Edits to an antibody Fv against a Candidatus Campbellbacteria dATP/dGTP diphosphohydrolase N-terminal domain-containing protein

Target sequence: MERYQYARAVEKMMEAIPKEIGERKFHSEKHAYACSAEEKYAHCKYLLNNVLSLFDIGKKEKASRHLAFAQALLWTQSKFSIKELMEANMPDEAEFSEYK

Starting Fv, with the heavy (HC) and light (LC) variable domains each numbered sequentially: VH: EVQLQQSGAELVRPGALVKLSCKASGFTISSNDIHWVKQRPEQGLELIGWIVPRYGEAIYDPKFQDKASITADTSSNTAYLQLSSLTSEDTAVYYCARQQNPQLAYWGQGTTLTVSS VL: DIKMTQSPSSMSASLGESVTITCKASRDVKDHLSWYQQKPWKSPKTLIYYANKLADGVPSRFSGSGSGQDYSLTISSLESDDTATYYCLQTFSNPLTFGSGTKLELK

Predicted starting complex, target first:
């Protein structure tokens, strides 16, 4: 994925998170069943805020893992379907047509 | 309240080195990129570069790669811009700004640097 | 690197008029363009991000438009407080680059 694809996906994911929720990293030993919806959203913001920074310092694989984890959390919160998540990551129509 | 408080004005001689500071309050810089922007008198804005404080890594515009050094101290919640081998072309106001993707949402008040022989 | 060509470099307008400032990128920046206002002796302030989205607290008389390489900022119903220099910034690729600025003065 190119820089603009990460940036666009991050913006779309951020729009699904309530604005009043601040970013917060999960406690490393806490399981998902013990996390509230607010805690899951807070962690999504933490992950998404680091995606472009990681890309820009050359850590593209880690940027992708952060984005994918945030997307999975939002999927479990019923904010996006799998199809909507795939579309959020797709290149522009001109670039996409090369795969047909 | 999010604030970026920059250090005071500097008057220095050519060839000197200066270190400017940008102290954050209302947020932790460990999760936020801090940008440095130069503005010469009667001129536009130029991006110098930014730092990812959590990883201690800085990214520079190529024009500034041999002029500027950007660092951060997460324990003091402060970012720094160091400028070396100063010339009259370095006379400018220097801003720090916090990125809140996709925008530079919060700006410091600026630090005036005057390089005079 | 992406060159941002901003025009006009300066302009004068009357209270209540509408003005448009343009910014042309040297390549498609895919709406990753923002607009900033800088009043005399003050720090820049975000007006518009992602080409057409209003930043929080910005009056709706500011609007952004455009796509691809060509973007515009429109200020309708000019007020005296709009005397400032306006800059575009592309955030599509590194290095991030500003336009050269447009100085707006009220007659």
């Amino acid at each position: 994925m190119e820089r603009y694809q990460y940036a666009r996906a991050v913006e779309k994911m951020m729009e699904a998170i309530p604005k009043e929720i601040g970013e917060r990293k999960f406690h490393s030993e806490k399981h998902a069943y013990a996390c509230s919806a607010e805690e899951k959203y807070a962690h999504c913001k933490y992950l998404l805020n680091n995606v472009l920074s990681l890309f820009d310092i050359g850590k593209k694989e880690k940027a992708s893992r952060h984005l994918a984890f945030a997307q999975a959390l939002l999927w479990t919160q019923s904010k996006f379907s799998i199809k909507e998540l795939m579309e959020a990551n797709m290149p522009d129509e001109a670039e996409f047509s090369e795969y047909k | 309240e999010v604030q970026l408080q920059q250090s005071g004005a500097e008057l220095v001689r050519p060839g000197a080195l200066v270190k400017l500071s940008c102290k954050a309050s209302g947020f932790t810089i460990s999760s936020n990129d801090i940008h440095w922007v130069k503005q010469r008198p009667e001129q536009g804005l130029e991006l110098i570069g930014w730092i990812v404080p959590r990883y201690g890594e800085a990214i520079y515009d190529p024009k500034f790669q041999d002029k500027a050094s950007i660092t951060a101290d997460t324990s003091s919640n402060t970012a720094y811009l160091q400028l070396s081998s100063l010339t009259s072309e370095d006379t400018a106001v220097y801003y720090c700004a916090r990125q809140q993707n996709p925008q530079l949402a919060y700006w410091g008040q600026g630090t005036t640097l005057t390089v005079s022989s | 690197d992406i060159k941002m060509t901003q025009s006009p470099s300066s302009m004068s307008a009357s209270l209540g008029e509408s003005v448009t400032i343009t910014c042309k990128a040297s390549r498609d920046v895919k709406d990753h363009l923002s607009w900033y206002q800088q009043k005399p002796w003050k720090s820049p302030k975000t007006l518009i991000y992602y080409a057409n989205k209003l930043a929080d607290g910005v009056p709706s008389r500011f609007s952004g438009s455009g796509s691809g390489q060509d973007y515009s900022l429109t200020i309708s119903s000019l007020e005296s407080d709009d005397t400032a220099t306006y800059y575009c910034l592309q955030t599509f690729s590194n290095p991030l680059t500003f336009g050269s600025g447009t100085k707006l003065e009220l007659k």

All structures and outcomes below were computed, with effects judged at the predicted interface, and none was measured.

Mutant 1. With HC tyrosine 55 edited to phenylalanine, the Fv was predicted to bind less strongly than the starting design. In CDR-H2, Tyr55 had rested against target Leu54 and Ile57 and hydrogen-bonded to target Lys62. The mutant could not be placed reliably on the target. Phenylalanine keeps the ring but lacks the hydroxyl, suggesting that the bond to Lys62 mattered.

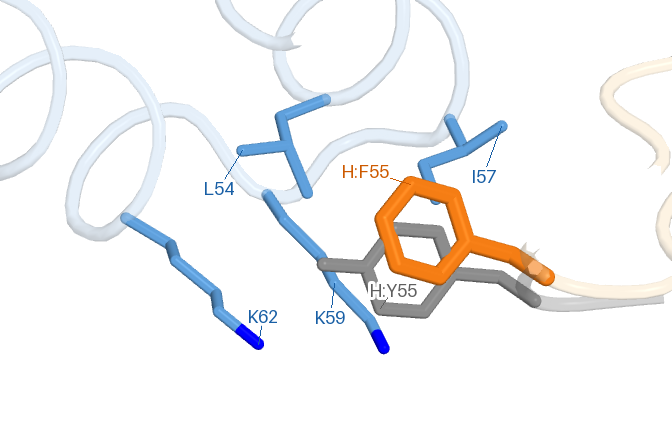
HC Tyr55 to Phe near target Leu54, Ile57, Lys59 and Lys62, with the old side chain gray, the new one orange and target residues blue. Each close-up shows one of several predicted models, with close polar atoms joined by dashes; only those that persist from model to model count as bonds in the text.

Mutant 2. HC aspartate 33 to asparagine, HC tyrosine 55 to arginine and LC phenylalanine 92 to leucine together lowered predicted affinity. HC Asp33 had hydrogen-bonded to target Ser53, and LC Phe92 had lain against target Tyr4. No dependable pose emerged. Arginine would bring positive charge near target Lys62, although its effect could not be separated from the others.

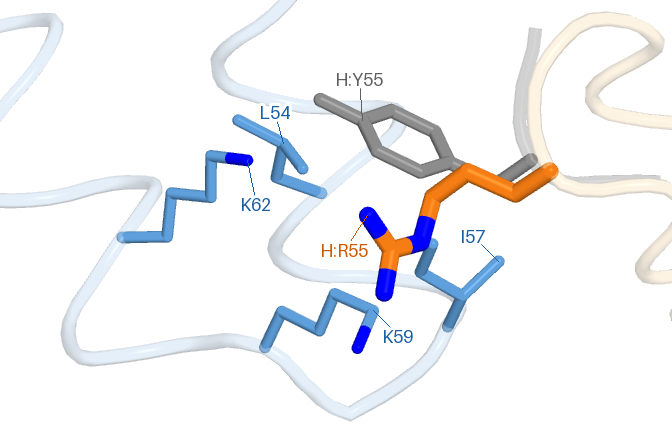
HC Tyr55 to Arg, overlaid on the earlier pose, with target Leu54, Ile57, Lys59 and Lys62.

Mutant 3. The HC arginine 54 to glutamine mutant showed essentially unchanged predicted binding. In CDR-H2, Arg54 had packed against and hydrogen-bonded to target Tyr46, but sat near the like charge of target Lys25. Glutamine only grazed target Tyr46 and Asn50. Relief from repulsion may have offset the lost contacts.

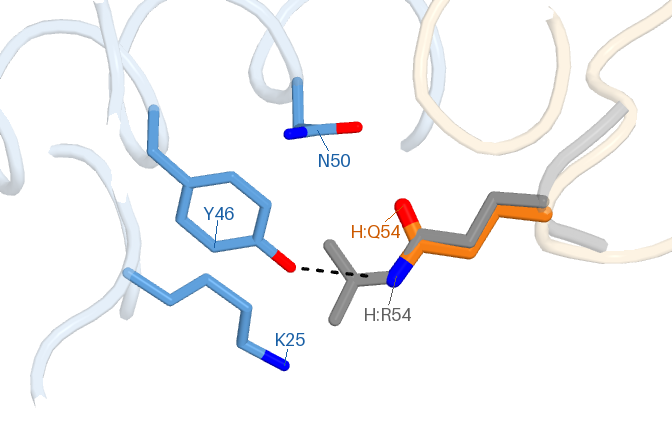
HC Arg54 to Gln with target Lys25, Tyr46 and Asn50.

Mutant 4. Combining HC isoleucine 59 to threonine, LC lysine 30 to arginine and LC phenylalanine 92 to tyrosine gave a predicted loss. HC Ile59 had contacted target Asp56 and Ile57. LC Lys30 and Phe92 had both leaned on target Tyr4, with Lys30 also forming salt bridges to target Asp92 and Glu95. The mutant's placement was too uncertain to identify a cause.

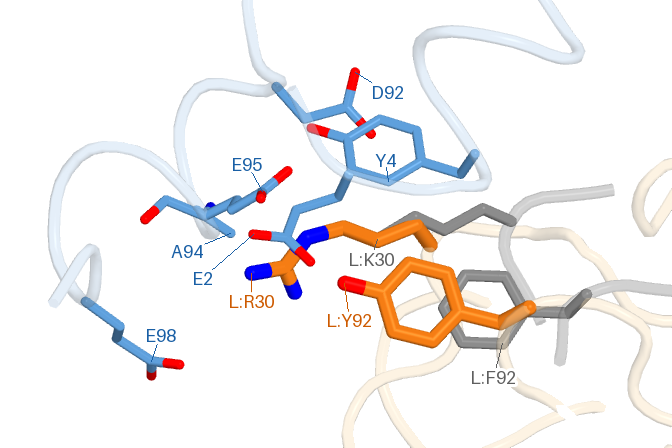
LC Lys30 to Arg and Phe92 to Tyr with target Tyr4, Asp92, Glu95 and nearby residues.

Mutant 5. With HC glutamine 99 edited to leucine, LC lysine 30 to phenylalanine and LC serine 93 to phenylalanine, the Fv was expected to bind about as strongly as before. However, it adopted a different pose. LC Phe30 met target Pro18 and Glu20 instead of Tyr4, Asp92 and Glu95. LC position 93, formerly skimming target Arg3, now packed against target Glu38. HC position 99 had no stable contact in either design. The tie therefore did not show that the original site tolerated these edits, and the starting design was kept.

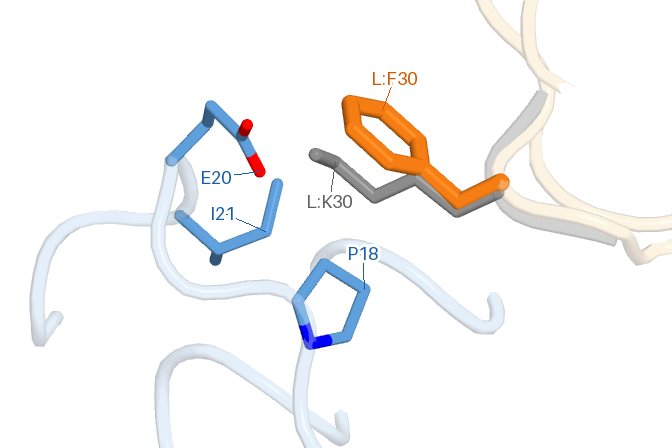
LC Lys30 to Phe, with the old binder overlaid on the new pose, beside target Pro18, Glu20 and Ile21.

Mutant 6. LC histidine 32 to methionine greatly increased predicted affinity. In CDR-L1, His32 had packed against target Tyr4, whereas methionine also reached target Ala7. Its flexible, nonpolar side chain probably fitted this helical surface better than the polar ring. The LC Phe92 backbone also gained a hydrogen bond to target Arg3, while HC Arg54 and Ile59 lost their packing against target Tyr46 and Ile57, respectively. This became the best design so far and the basis for further edits.

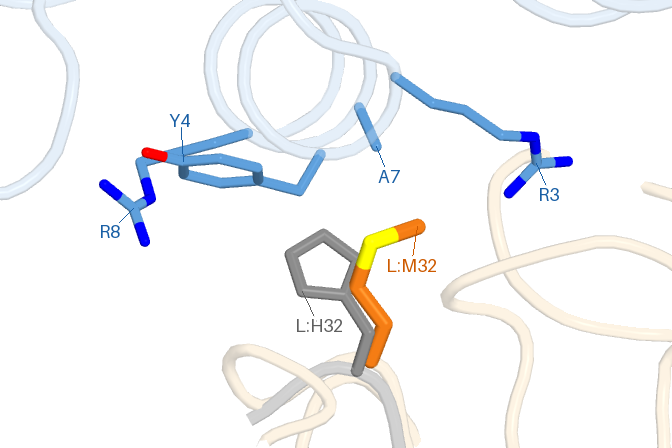
LC His32 to Met with target Arg3, Tyr4, Ala7 and Arg8.

Mutant 7. The mutant carrying HC valine 52 to tyrosine, LC lysine 53 to methionine and LC threonine 91 to glutamate showed much weaker predicted binding. HC Val52 had fitted against target Ser53 and Ile57, LC Lys53 had paired with target Glu11 and Glu15, and the LC Thr91 backbone had hydrogen-bonded to target Arg3. No reliable complex was obtained. Crowding by tyrosine and loss of the lysine's charge were both plausible causes.

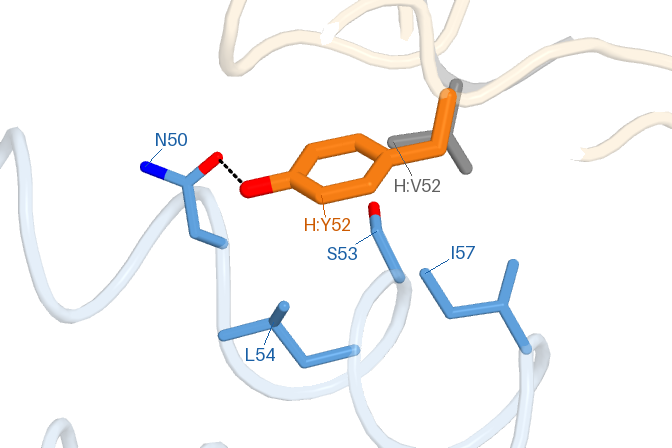
HC Val52 to Tyr with target Asn50, Ser53, Leu54 and Ile57.

Mutant 8. Tested alone, LC lysine 30 to arginine gave a predicted loss against the best design so far. Arginine preserved the packing against target Tyr4 and the salt bridges to target Asp92 and Glu95, adding a hydrogen bond to Tyr4 and packing against Glu95. These richer contacts did not explain the decline.

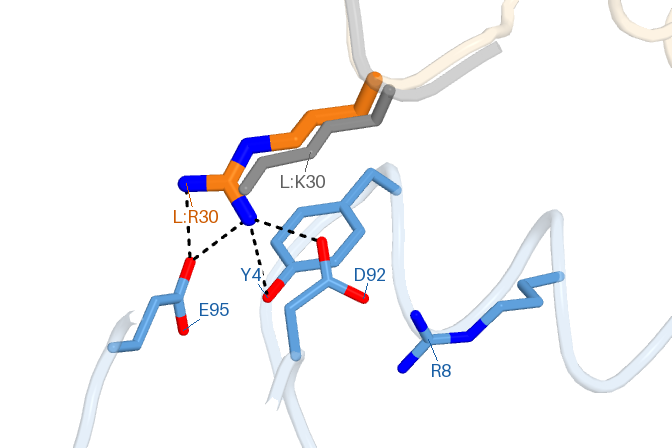
LC Lys30 to Arg with target Tyr4, Arg8, Asp92 and Glu95.

Mutant 9. With HC serine 31 edited to arginine, LC lysine 30 to tyrosine and LC phenylalanine 92 to isoleucine, the Fv was predicted to bind far less strongly. HC Ser31 had only brushed target Glu23, Tyr46, Asn49 and Asn50. The LC edits removed the charge facing target Asp92 and Glu95 and the position 92 ring beside target Tyr4. Either could have contributed, but the pose was unresolved.

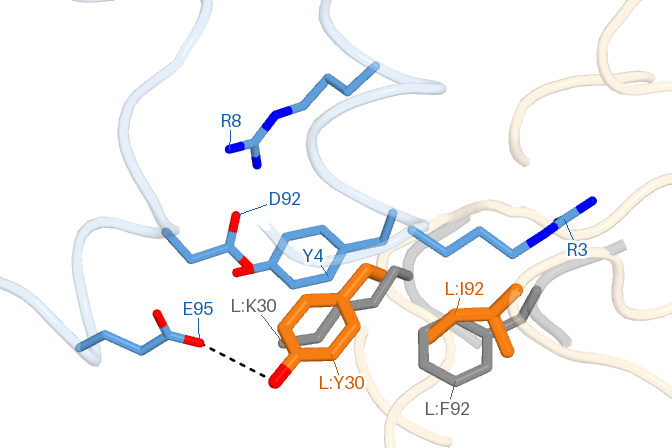
LC Lys30 to Tyr and Phe92 to Ile with target Arg3, Tyr4, Arg8, Asp92 and Glu95.

Mutant 10. After LC leucine 96 to phenylalanine, computed affinity roughly matched the best design so far. In CDR-L3, Leu96 had made no lasting contact, whereas the larger ring reached target Arg3. The hydrogen bond from the LC Phe92 backbone to Arg3 disappeared, perhaps cancelling the benefit. The edit was not retained at this stage.

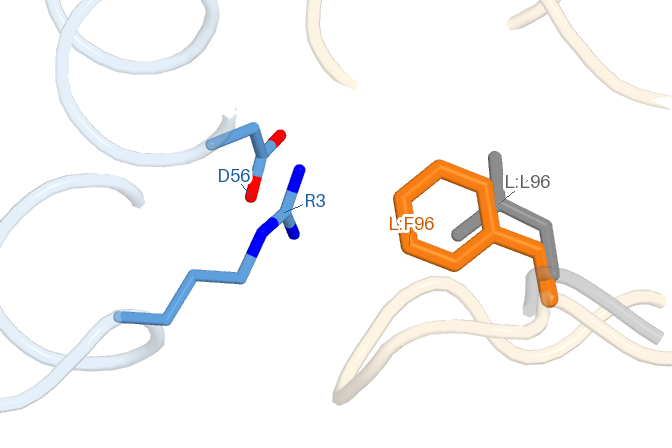
LC Leu96 to Phe with target Arg3 and Asp56.

Mutant 11. The mutant with HC tyrosine 55 to phenylalanine, LC tyrosine 50 to leucine and LC aspartate 56 to alanine showed reduced predicted binding. HC Phe55 still lay against target Leu54 and Ile57 but lost the contact with Lys59 and the hydrogen bond to Lys62. In CDR-L2, Leu50 kept target Glu11 but lost Ala7, and Ala56 gave up a salt bridge to target Lys19. HC Arg54 gained a hydrogen bond to target Asn50, while LC Phe92 lost its bond to target Arg3. The result agreed with mutant 1 without isolating the hydroxyl.

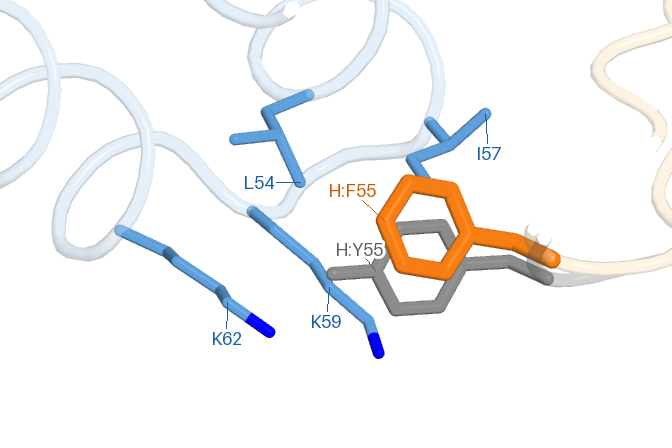
HC Tyr55 to Phe with target Leu54, Ile57, Lys59 and Lys62.

Mutant 12. Combining HC serine 30 to glycine, HC leucine 104 to glycine and LC lysine 30 to phenylalanine gave a large predicted loss. Neither HC residue had consistently touched the target, but glycines could have loosened CDR-H1 and CDR-H3. LC Phe30 could not form the lysine's salt bridges. Without a trustworthy pose, these explanations remained tentative.

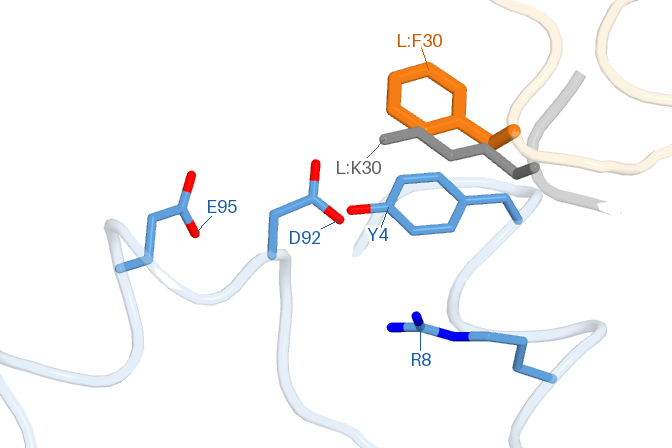
LC Lys30 to Phe with target Tyr4, Arg8, Asp92 and Glu95.

Mutant 13. With HC aspartate 33 edited to leucine, the Fv was expected to bind about as strongly as the best design so far. This CDR-H1 position exchanged a hydrogen bond to target Ser53 for packing against target Ser53 and Asp56. HC Gln99 gained a hydrogen bond to Asp56, and HC Trp50 switched from packing against that residue to bonding with its backbone. HC Arg54 lost its bond to target Tyr46. The exchanges apparently balanced, and Asp33 was kept.

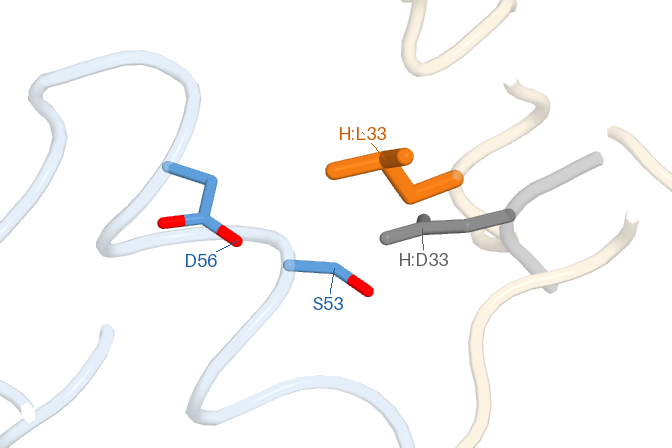
HC Asp33 to Leu with target Ser53 and Asp56.

Mutant 14. HC glutamine 100 to leucine left predicted affinity about level. In CDR-H3, glutamine had made no persistent contact, and leucine merely skimmed target Asn49. Although LC Lys53 gained packing against target Glu11, the leucine itself seemed too peripheral to help and was not kept.

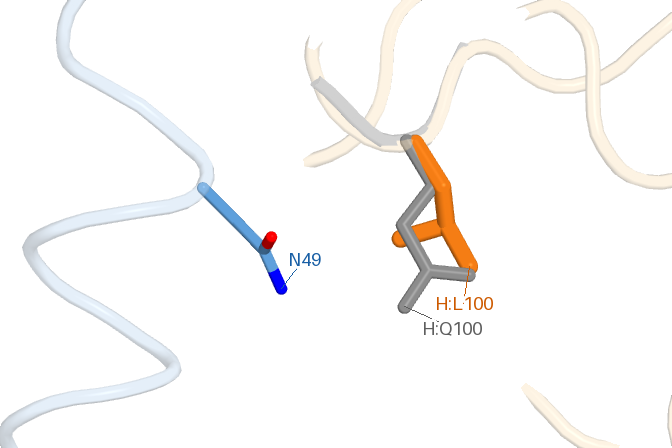
HC Gln100 to Leu with target Asn49.

Mutant 15. The mutant carrying HC asparagine 101 to glycine, LC lysine 30 to phenylalanine and LC threonine 91 to serine showed sharply reduced predicted binding. HC Asn101 had lightly touched target Ala7, Val10, Glu11 and Leu52. LC Lys30 again lost its charge, whereas Ser91 could in principle preserve the backbone bond to target Arg3. No credible pose was available to distinguish their effects.

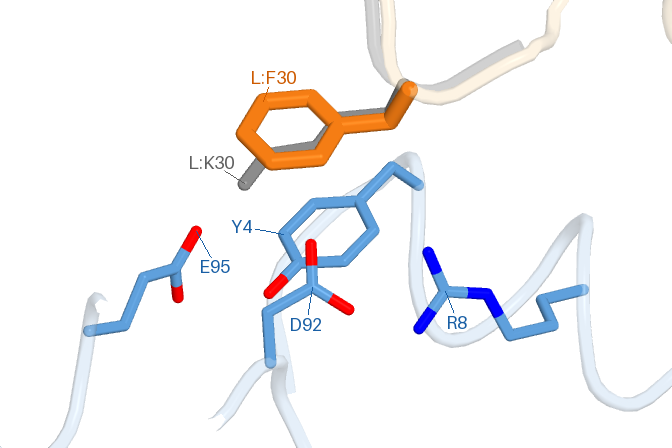
LC Lys30 to Phe, overlaid on the earlier pose, with target Tyr4, Arg8, Asp92 and Glu95.

Mutant 16. Together, HC asparagine 32 to tyrosine, HC glutamate 57 to lysine and LC lysine 30 to valine gave a large predicted loss. HC Asn32 had grazed target Glu23, and HC Glu57 had rested on target Ile57. Short, uncharged valine could not replace the LC lysine's salt bridges, but the uncertain pose and accompanying edits left the cause open.

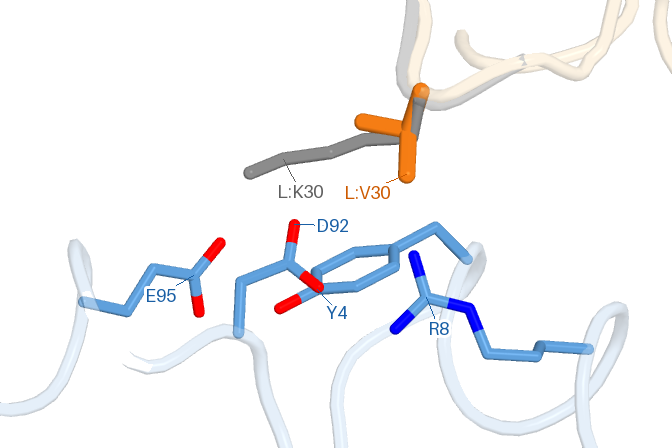
LC Lys30 to Val, overlaid on the earlier pose, with target Tyr4, Arg8, Asp92 and Glu95.

Mutant 17. With LC serine 93 edited to threonine, the Fv was predicted to bind about equally well. Both residues made only glancing contact with target Arg3 from CDR-L3, so the added methyl group probably had little to engage. Serine was kept.

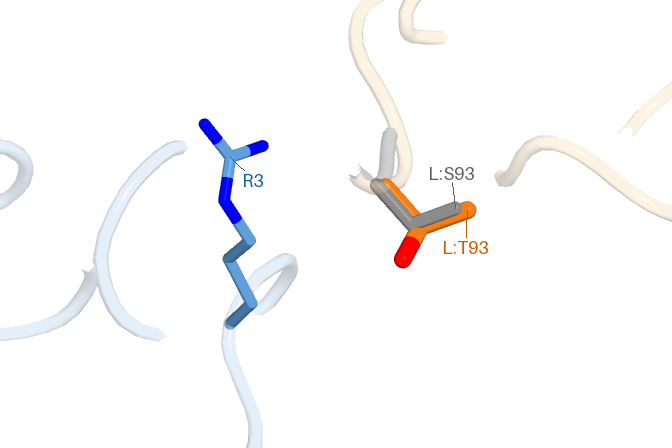
LC Ser93 to Thr with target Arg3.

Mutant 18. HC asparagine 32 to histidine, HC glutamate 57 to lysine and LC leucine 96 to phenylalanine together increased predicted affinity over the best design so far. HC His32 brushed target Asn49 as well as Glu23, HC Lys57 preserved the packing against target Ile57, and LC Phe96 reached target Arg3. HC Arg54 gained a hydrogen bond to target Asn50, and LC Lys53 traded its salt bridge with target Glu11 for packing. Hydrogen bonds from LC Phe92 to target Arg3 and LC Asn94 to target Asp56 were lost. Phe96 had been neutral alone, so the gain probably involved the HC edits, though the contacts did not show how. All three edits were kept.

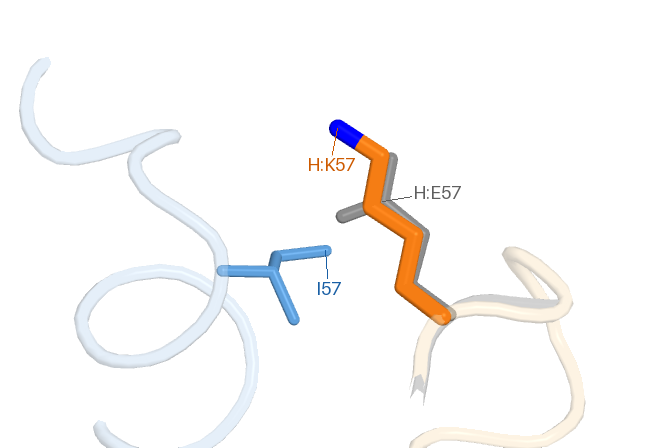
HC Glu57 to Lys with target Ile57.

The best design overall was mutant 18, carrying LC Met32 and Phe96 and HC His32 and Lys57. It was predicted to bind far more strongly than the starting design, with moderate confidence in the modelled interface.

Final sequence: VH: EVQLQQSGAELVRPGALVKLSCKASGFTISSHDIHWVKQRPEQGLELIGWIVPRYGKAIYDPKFQDKASITADTSSNTAYLQLSSLTSEDTAVYYCARQQNPQLAYWGQGTTLTVSS VL: DIKMTQSPSSMSASLGESVTITCKASRDVKDMLSWYQQKPWKSPKTLIYYANKLADGVPSRFSGSGSGQDYSLTISSLESDDTATYYCLQTFSNPFTFGSGTKLELK

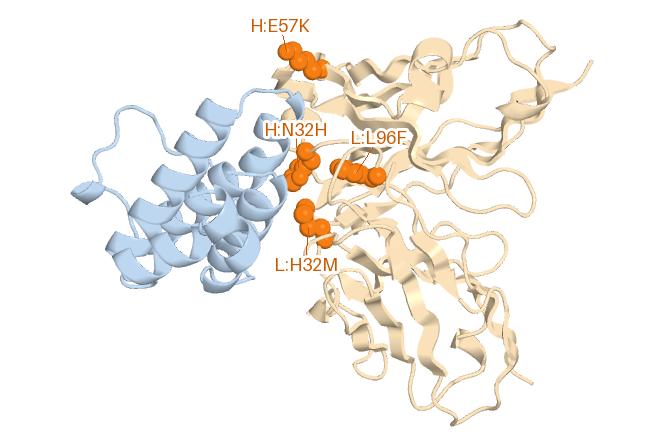
The final complex, with the target pale blue, the binder pale orange and side chains differing from the start as orange spheres.

On the target's N-terminal helix, the predictions favored a flexible, nonpolar side chain at LC 32 covering Tyr4 and Ala7. Methionine there was the only edit to help on its own. Around it, the final design held LC Phe92 against target Tyr4, LC Tyr50 against target Arg8 and Glu11, and LC Phe96 and the Thr91 backbone against target Arg3. Complementary charges bordered this patch: LC Lys30 with target Asp92 and Glu95, LC Lys53 with target Glu15, and LC Asp56 with target Lys19. Of these, only Lys30 was edited alone, and lysine was preferred even to arginine.

On the helix bearing target Ser53, Leu54, Asp56 and Ile57, the favored designs kept packing from HC Trp50, Val52, Tyr55 and Ile59. Position 55 appeared to need both a ring and a hydroxyl able to reach target Lys62. HC 33, 54 and 100 and LC 93 each tolerated the single edit tested there, without benefit.

The predictions argued against removing the HC Tyr55 hydroxyl or replacing LC Lys30, whose mutants all lost ground except one that shifted pose. Glycines in the HC loops and a bulky residue at HC 52 also warranted caution, though they were tested only in combinations. Additional contacts alone did not reliably improve predicted binding.